Our starting design is a 64-residue minibinder that lays two helices against its target, a CopC domain-containing protein. Every structure and binding outcome here comes from computation, not measurement.

Here is the target: MKTATFVRGALAALGFVVIQAAHAHALPKTQEPAANATLSSAPHAVTIDFSEALEPAFSSIAVTDSHGQSVVDGKSAVDTGNRKRMRVALSNLTPGTYTVAWIAVASDGHRTQGHYTFTLK

And here is the starting binder: SESIEEIIEKLRKMLFRILKRFVKDFDKKMNNGWDKQIFNQLLYELMEAILEYIEKRLRAEEAQ

Here is the predicted structure of the unmutated complex.
């Protein structure tokens, strides 16, 4: 593997990050439960605080179990008092690993999305 | 002298404002079993396709 190729790839990745940061891209700042957390008691909700205010009609959180089945109780919602916060209630969870998938659209129309997991023992 | 990037961002803001209004008005008129989240994401994809086409046209003209 050539070092010039790795450096060129790293510079391209850094340039991409700078371009993304120049737009109003909403990125998670905190997650409750935390990304990659292992929990001893079932959480009742997933809450994500984002770096930018969200457009509610285009933003969402989905949570699925290891079989791809939804475990949310209702629809996710952007907090009316804090437009950077989005939350979804969870049904009664059993032990296992869960995937949180989020879609965030900022006020200028830029969309970001991602996923992370947590594990309930 | 606006860059292509600046033109596209202005268009995105304008189109997204229209899209938000459309979704709000559509929501008032429709109360059915449609998954609004999926529908709203499809509308978002349409907006992105339009912006992508316009950007390609502007870049092709700039190369002339």
């Amino acid at each position: 593997m050539k070092t010039a190729t790795f450096v060129r790839g790293a510079l391209a990745a850094l340039g991409f990050v700078v371009i993304q940061a120049a737009h109003a891209h909403a990125l998670p700042k905190t997650q409750e439960p935390a990304a990659n957390a292992t929990l001893s008691s079932a959480p009742h909700a997933v809450t994500i605080d984002f770096s930018e205010a969200l457009e509610p009609a285009f933003s969402s959180i989905a949570v699925t179990d290891s079989h791809g089945q939804s475990v949310v109780d209702g629809k996710s919602a952007v907090d009316t008092g804090n437009r950077k916060r989005m939350r979804v209630a969870l049904s009664n969870l059993t032990p296992g690993t869960y995937t949180v998938a989020w879609i965030a659209v900022a006020s200028d129309g830029h969309r970001t999305q991602g996923h992370y997991t947590f594990t309930l023992k | 002298s606006e860059s292509i990037e600046e033109i596209i961002e202005k268009l995105r803001k304008m189109l997204f404002r229209i899209l938000k209004r459309f979704v709000k008005d559509f929501d008032k008129k429709m109360n059915n079993g449609w998954d609004k989240q999926i529908f709203n994401q499809l509308l978002y994809e349409l907006m992105e396709a339009i912006l992508e086409y316009i950007e390609k046209r502007l870049r092709a003209e700039e190369a002339q």

On the binder's first helix, Phe16 sits among target residues Glu55, Phe58, Val105, Ser107 and Gly109, while Lys20 forms a salt bridge with Glu55. On the second, Asn40, Gln41 and Tyr44 hydrogen-bond to the target's backbone, and Glu45 pairs with target Arg111. Each step makes replacements in the best design so far, which we'll call the parent.

## Step 1

The Phe16Tyr/Leu19Val/Lys20His variant's affinity is estimated to be far lower than the parent's. It has no reliable docked position, so we can only reason from the old contacts. A hydroxyl may fit poorly in Phe16's site, valine has less reach toward target Phe58, and mostly neutral histidine is a weak partner for target Glu55.

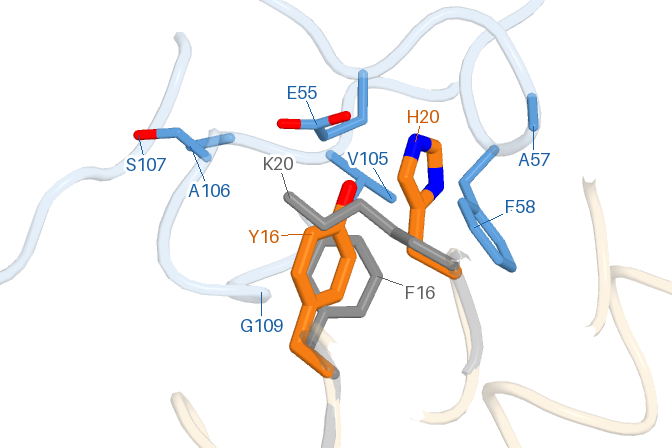
Phe16Tyr and Lys20His are laid onto the parent's pose near Glu55, Phe58 and Val105, with old side chains gray, new ones orange and target residues blue. Dashes in these pictures mark polar contacts in a single prediction; the discussion ignores those that don't recur across predictions.

## Step 2

Trp34Asp/Arg59Glu is predicted to be unfavorable for binding. Asp34 gains a salt bridge to target Lys75 where tryptophan had no lasting contact, and position 59 engages the target in neither form. The contacts don't explain the decline.

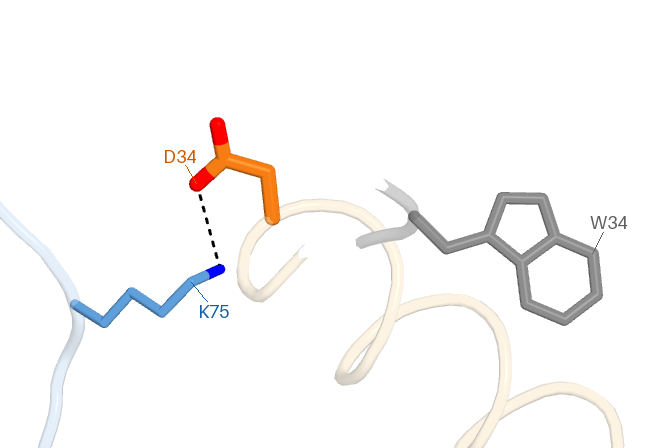
Trp34Asp appears beside target Lys75, with the parent laid onto the new pose.

## Step 3

Against the parent, Lys13Arg/Phe16Ser/Leu19Met likely loses on predicted binding, and by a wide margin. We can't place this variant with confidence. Position 13 stays positive and 19 stays hydrophobic, so suspicion falls on the small, polar serine, which could hardly cover target Phe58 and Val105 as a ring does.

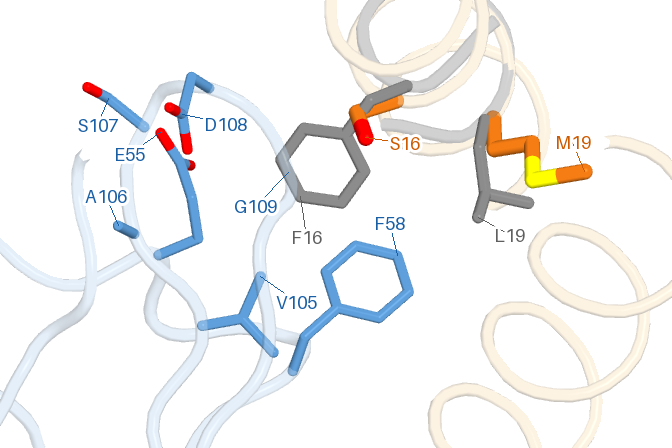
Phe16Ser and Leu19Met are overlaid on the parent's pose near target Phe58 and Val105.

## Step 4

Carrying Lys20Tyr/Asn40Thr, the binder is impaired in modelled binding relative to the parent. Tyr20 only grazes target Glu55 and Phe58, and the salt bridge is gone. Thr40 still rests on Phe58 but drops the hydrogen bond to target Ala57's backbone. Either lost polar link could matter.

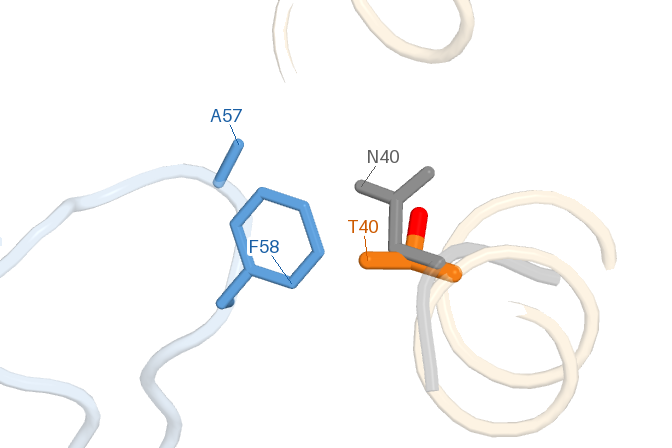
Asn40Thr is shown with target Ala57 and Phe58.

## Step 5

Next comes Glu9Gln/Phe16Gln, and the computed outcome is a large decline in binding. No dependable pose emerges. In the parent, Glu9 hydrogen-bonds to target His110 and Phe16 covers a partly hydrophobic patch. Flexible, polar glutamine probably suits that patch badly, though we can't separate the two replacements.

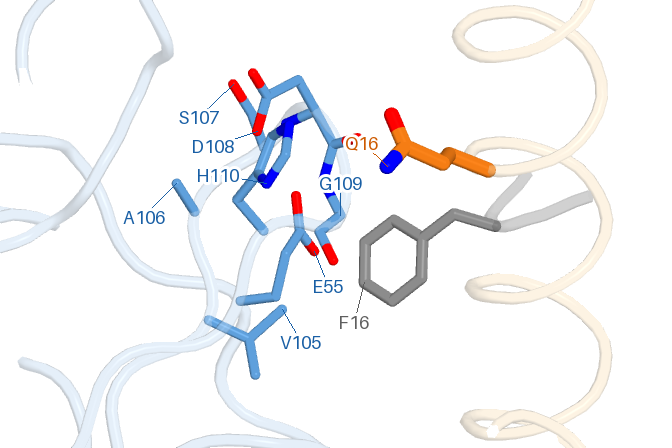
Phe16Gln is overlaid on the parent's pose near target Glu55, Val105 and Gly109.

## Step 6

For Phe16Leu/Val23Tyr, estimated affinity is lower than the parent's. Leu16 keeps target Glu55, Phe58 and Gly109 but lets go of Val105 and Ser107, while position 23 shifts from Phe58 to Ala57. Binder residues Glu9, Lys13 and Leu19 lose packing too. Being hydrophobic may not be enough at position 16 without the ring's breadth.

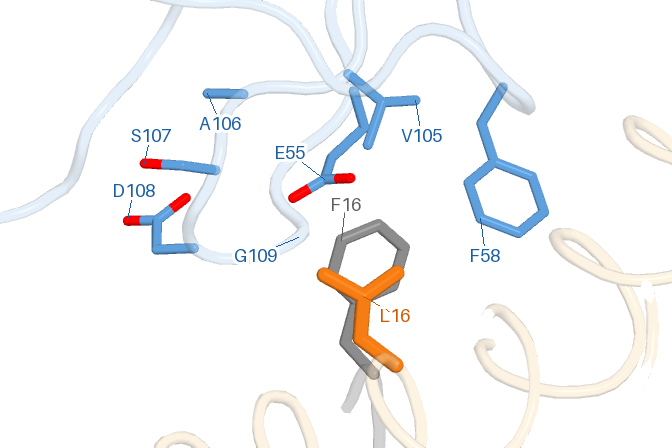
Phe16Leu is shown among target Phe58, Val105 and Ser107.

## Step 7

Leu19Ala/Lys29Tyr is computed to be favorable for binding, and this variant becomes the parent. Alanine merely brushes target Phe58, where leucine packed, and position 29 has no stable contact before or after. Binder Gln41 even loses its hold on target Ile103 and Arg111. The contacts don't account for the gain; alanine's preference for helices is one possible contribution.

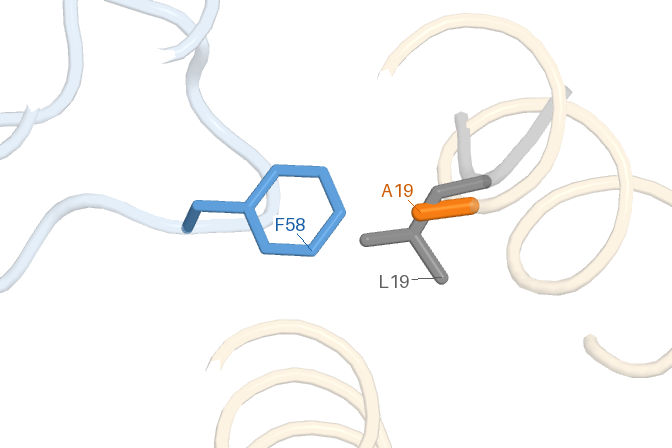
Leu19Ala appears next to target Phe58.

## Step 8

Against this new parent, Gly33Met/Tyr44Leu is expected to lose on binding. Met33 makes fuller contact with target Lys75 than glycine did. But Leu44 retains only target Phe58, giving up tyrosine's packing against Val105 and Arg111 and its hydrogen bonds to the backbone of Gly109 and Arg111. Leucine has neither the reach nor the hydroxyl, which probably outweighs the added contact.

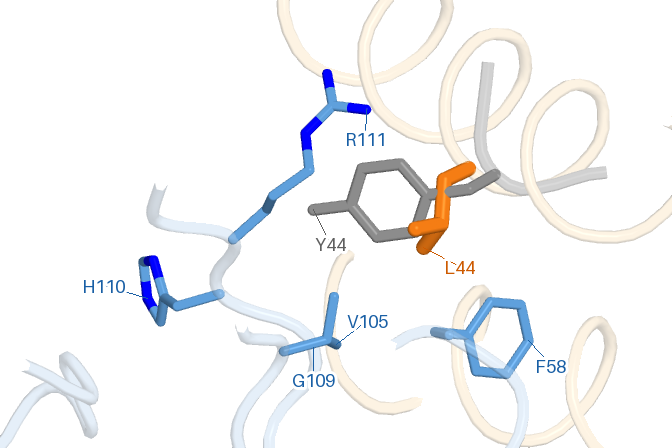
Tyr44Leu is shown with target Phe58, Val105, Gly109 and Arg111.

## Step 9

With Glu9Val/Asn40Tyr, the binder is predicted to bind less well than the parent. Val9 cannot keep the hydrogen bond to target His110 and only skims His23. Tyr40 still lies against target Ala57 and Phe58 but, like threonine earlier, misses the backbone hydrogen bond. Bulk seems a poor substitute for it.

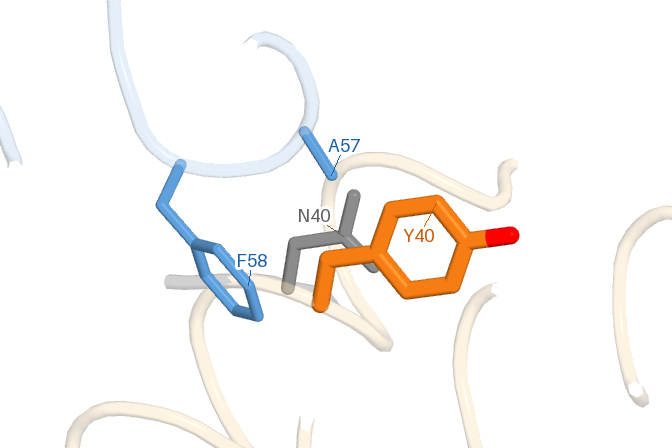
Asn40Tyr appears beside target Ala57 and Phe58.

## Step 10

Now the replacements are Glu9Tyr/Gln41Lys, and modelled binding is essentially unchanged. Tyr9 trades the hydrogen bond to target His110 for one to Ala22's backbone, and spreads over Ala22, His23, Asp108 and His110. Lys41 disengages, losing glutamine's bond to target Phe58's backbone. Gain and loss may cancel, and the parent stays.

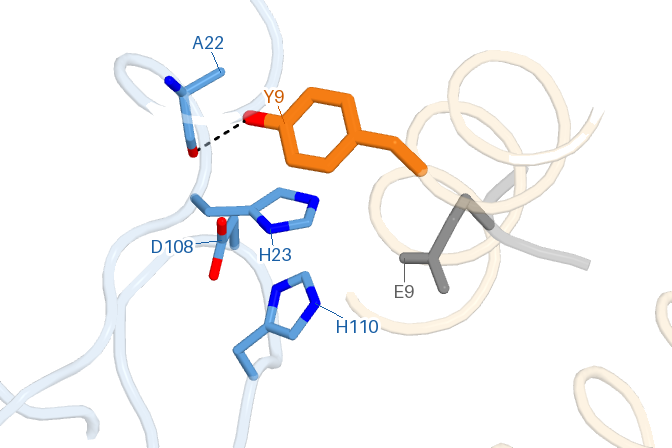
Glu9Tyr is shown among target Ala22, His23, Asp108 and His110.

## Step 11

The affinity of Glu9Asn/Phe16Met/Glu45Leu is estimated to fall below the parent's. Asn9 hydrogen-bonds to target His23 in place of His110. Met16 holds only target Phe58 and Gly109 from the ring's broad footprint, and uncharged Leu45 forfeits the salt bridge to target Arg111. Any of these could contribute.

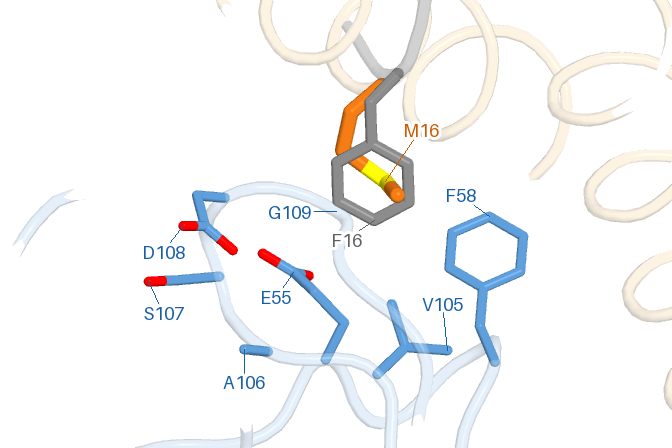
Phe16Met is shown with target Phe58, Val105 and Gly109.

## Step 12

Phe16Asn/Lys20Gln/Gln37Glu is strongly unfavorable for predicted binding, and the variant's placement is uncertain. Gln37 was only lightly touching target Ser60 and Lys75. The likelier trouble is losing both the Phe16 ring and the positive charge facing target Glu55, neighboring anchors on the first helix.

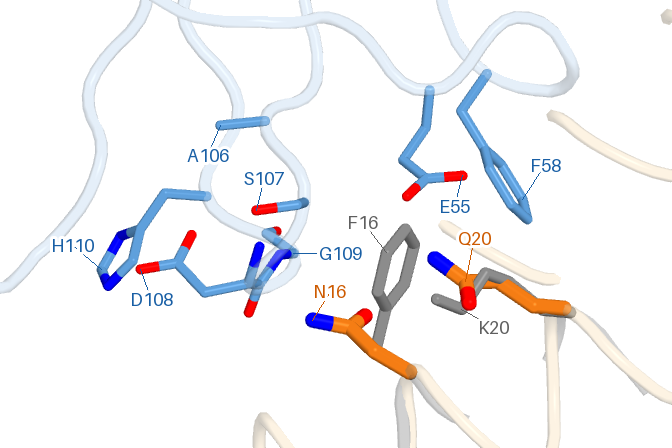
Phe16Asn and Lys20Gln are overlaid on the parent's pose near target Glu55 and Phe58.

## Step 13

Set against the parent, Arg12Tyr/Phe16Ser/Val23Leu likely loses heavily on computed binding. There is no trustworthy pose to inspect. Arg12 had rested on target Gly109 and His110, and Val23 on Phe58, so both may matter. Still, serine at 16 accompanies a steep drop again, with different companions, which points toward the missing ring.

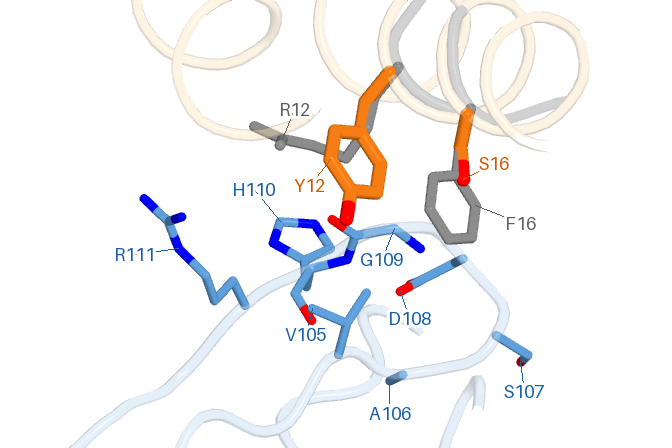
Phe16Ser and Arg12Tyr are overlaid on the parent's pose near target Val105, Gly109 and His110.

## Step 14

Carrying Lys20Asn/Val23Trp, the binder is severely impaired in predicted binding. It finds no convincing pose even with Phe16 intact. Asparagine cannot form lysine's salt bridge with target Glu55, and tryptophan may be too bulky where valine met target Phe58.

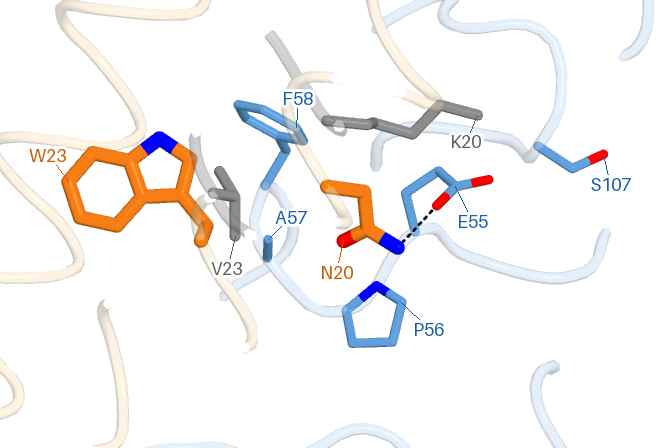
Lys20Asn and Val23Trp appear with target Glu55, Ala57 and Phe58.

## Step 15

We turn to Glu9Gln/Gly33Glu/Asn40Phe, where the modelled outcome is a decline in binding. Gln9 hydrogen-bonds to target Asp108 instead of His110, and Glu33 touches target Lys75 without forming a salt bridge. Phe40 preserves asparagine's packing, but its side chain cannot hydrogen-bond to target Ala57, a recurring loss and a plausible cause.

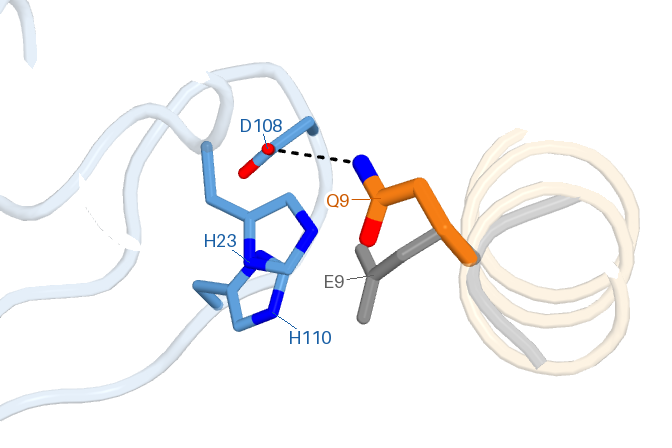
Glu9Gln is shown with target His23, Asp108 and His110.

## Step 16

The Lys20Asn/Asn40Arg/Glu45Gln variant's estimated affinity is far below the parent's, and its docking is unresolved. The replaced side chains supplied salt bridges to target Glu55 and Arg111 and the hydrogen bond to Ala57. Disturbing polar anchors on both helices at once is probably too much.

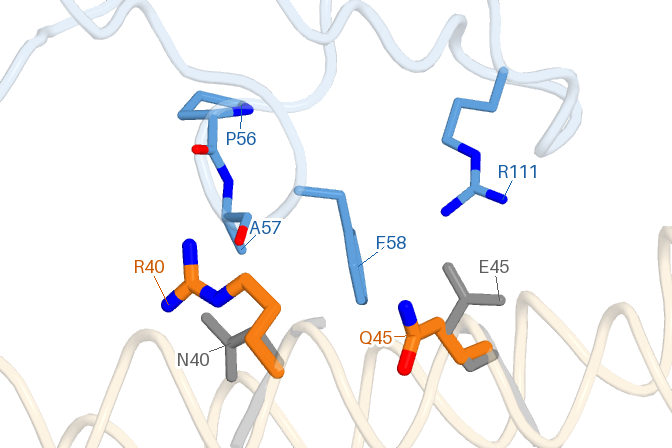
Asn40Arg and Glu45Gln are overlaid on the parent's pose near target Ala57, Phe58 and Arg111.

## Step 17

Trp34Asp/Leu43Val/Glu45Asp is predicted to be favorable for binding, and all three replacements are kept. Asp34 forms a salt bridge with target Lys75, which tryptophan only brushed, and the shorter Asp45 preserves the bridge to target Arg111. Position 43 has no steady contact either way. Binder Gln41 regains target Ile103 and Arg111, while binder Asn40 loses packing on target Ala57. Charge pairing may help, but remember that Asp34 made the same bridge in step 2's decline, so no single replacement gets the credit.

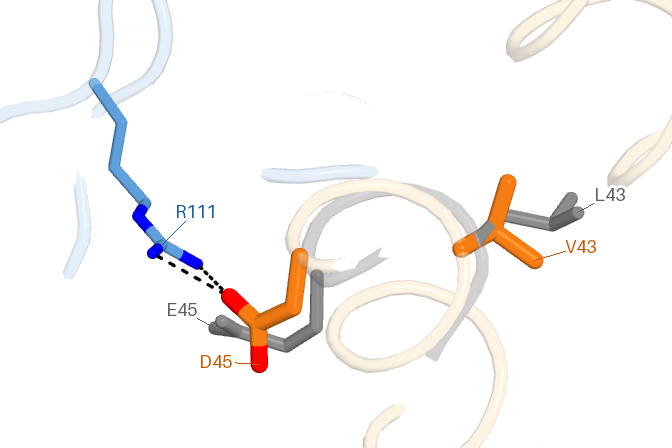
Glu45Asp and Leu43Val are shown with target Arg111.

## What this target wants

The best design overall carries Leu19Ala/Lys29Tyr/Trp34Asp/Leu43Val/Glu45Asp. Its interface is confidently modelled, and it is predicted to bind far better than the starting design.

Here is its sequence: SESIEEIIEKLRKMLFRIAKRFVKDFDKYMNNGDDKQIFNQLVYDLMEAILEYIEKRLRAEEAQ

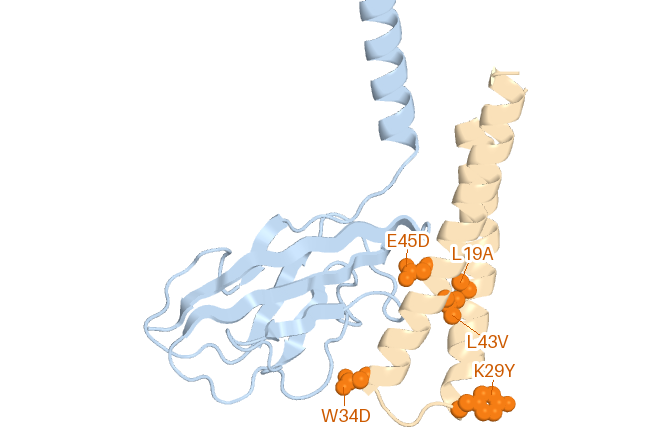
The whole final complex has the target in pale blue, the binder in pale orange, and side chains that differ from the start as orange spheres.

So what do we take away? Replacements always came in groups, so our lessons about single positions are inferences. The predictions favor two aromatic binder residues over target Phe58, Val105 and Gly109: phenylalanine at 16, and tyrosine at 44, which also hydrogen-bonds to the target's backbone. Beside them, they favor a compact valine at 23 and asparagine at 40, whose amide reaches the backbone of target Ala57.

Around that center, they favor complementary charges: lysine at 20 for target Glu55, an acid at 45 for target Arg111, and, less certainly, aspartate at 34 for target Lys75. Binder Glu9 and Gln41 add hydrogen bonds but tolerate one joint exchange, and position 19 can be as small as alanine.

The predictions argue against polar residues at 16 most consistently, and even leucine and methionine appear to fall short there. They also disfavor large aromatics at 23, leucine at 44, and giving up Asn40's hydrogen bond or the charges at 20 and 45.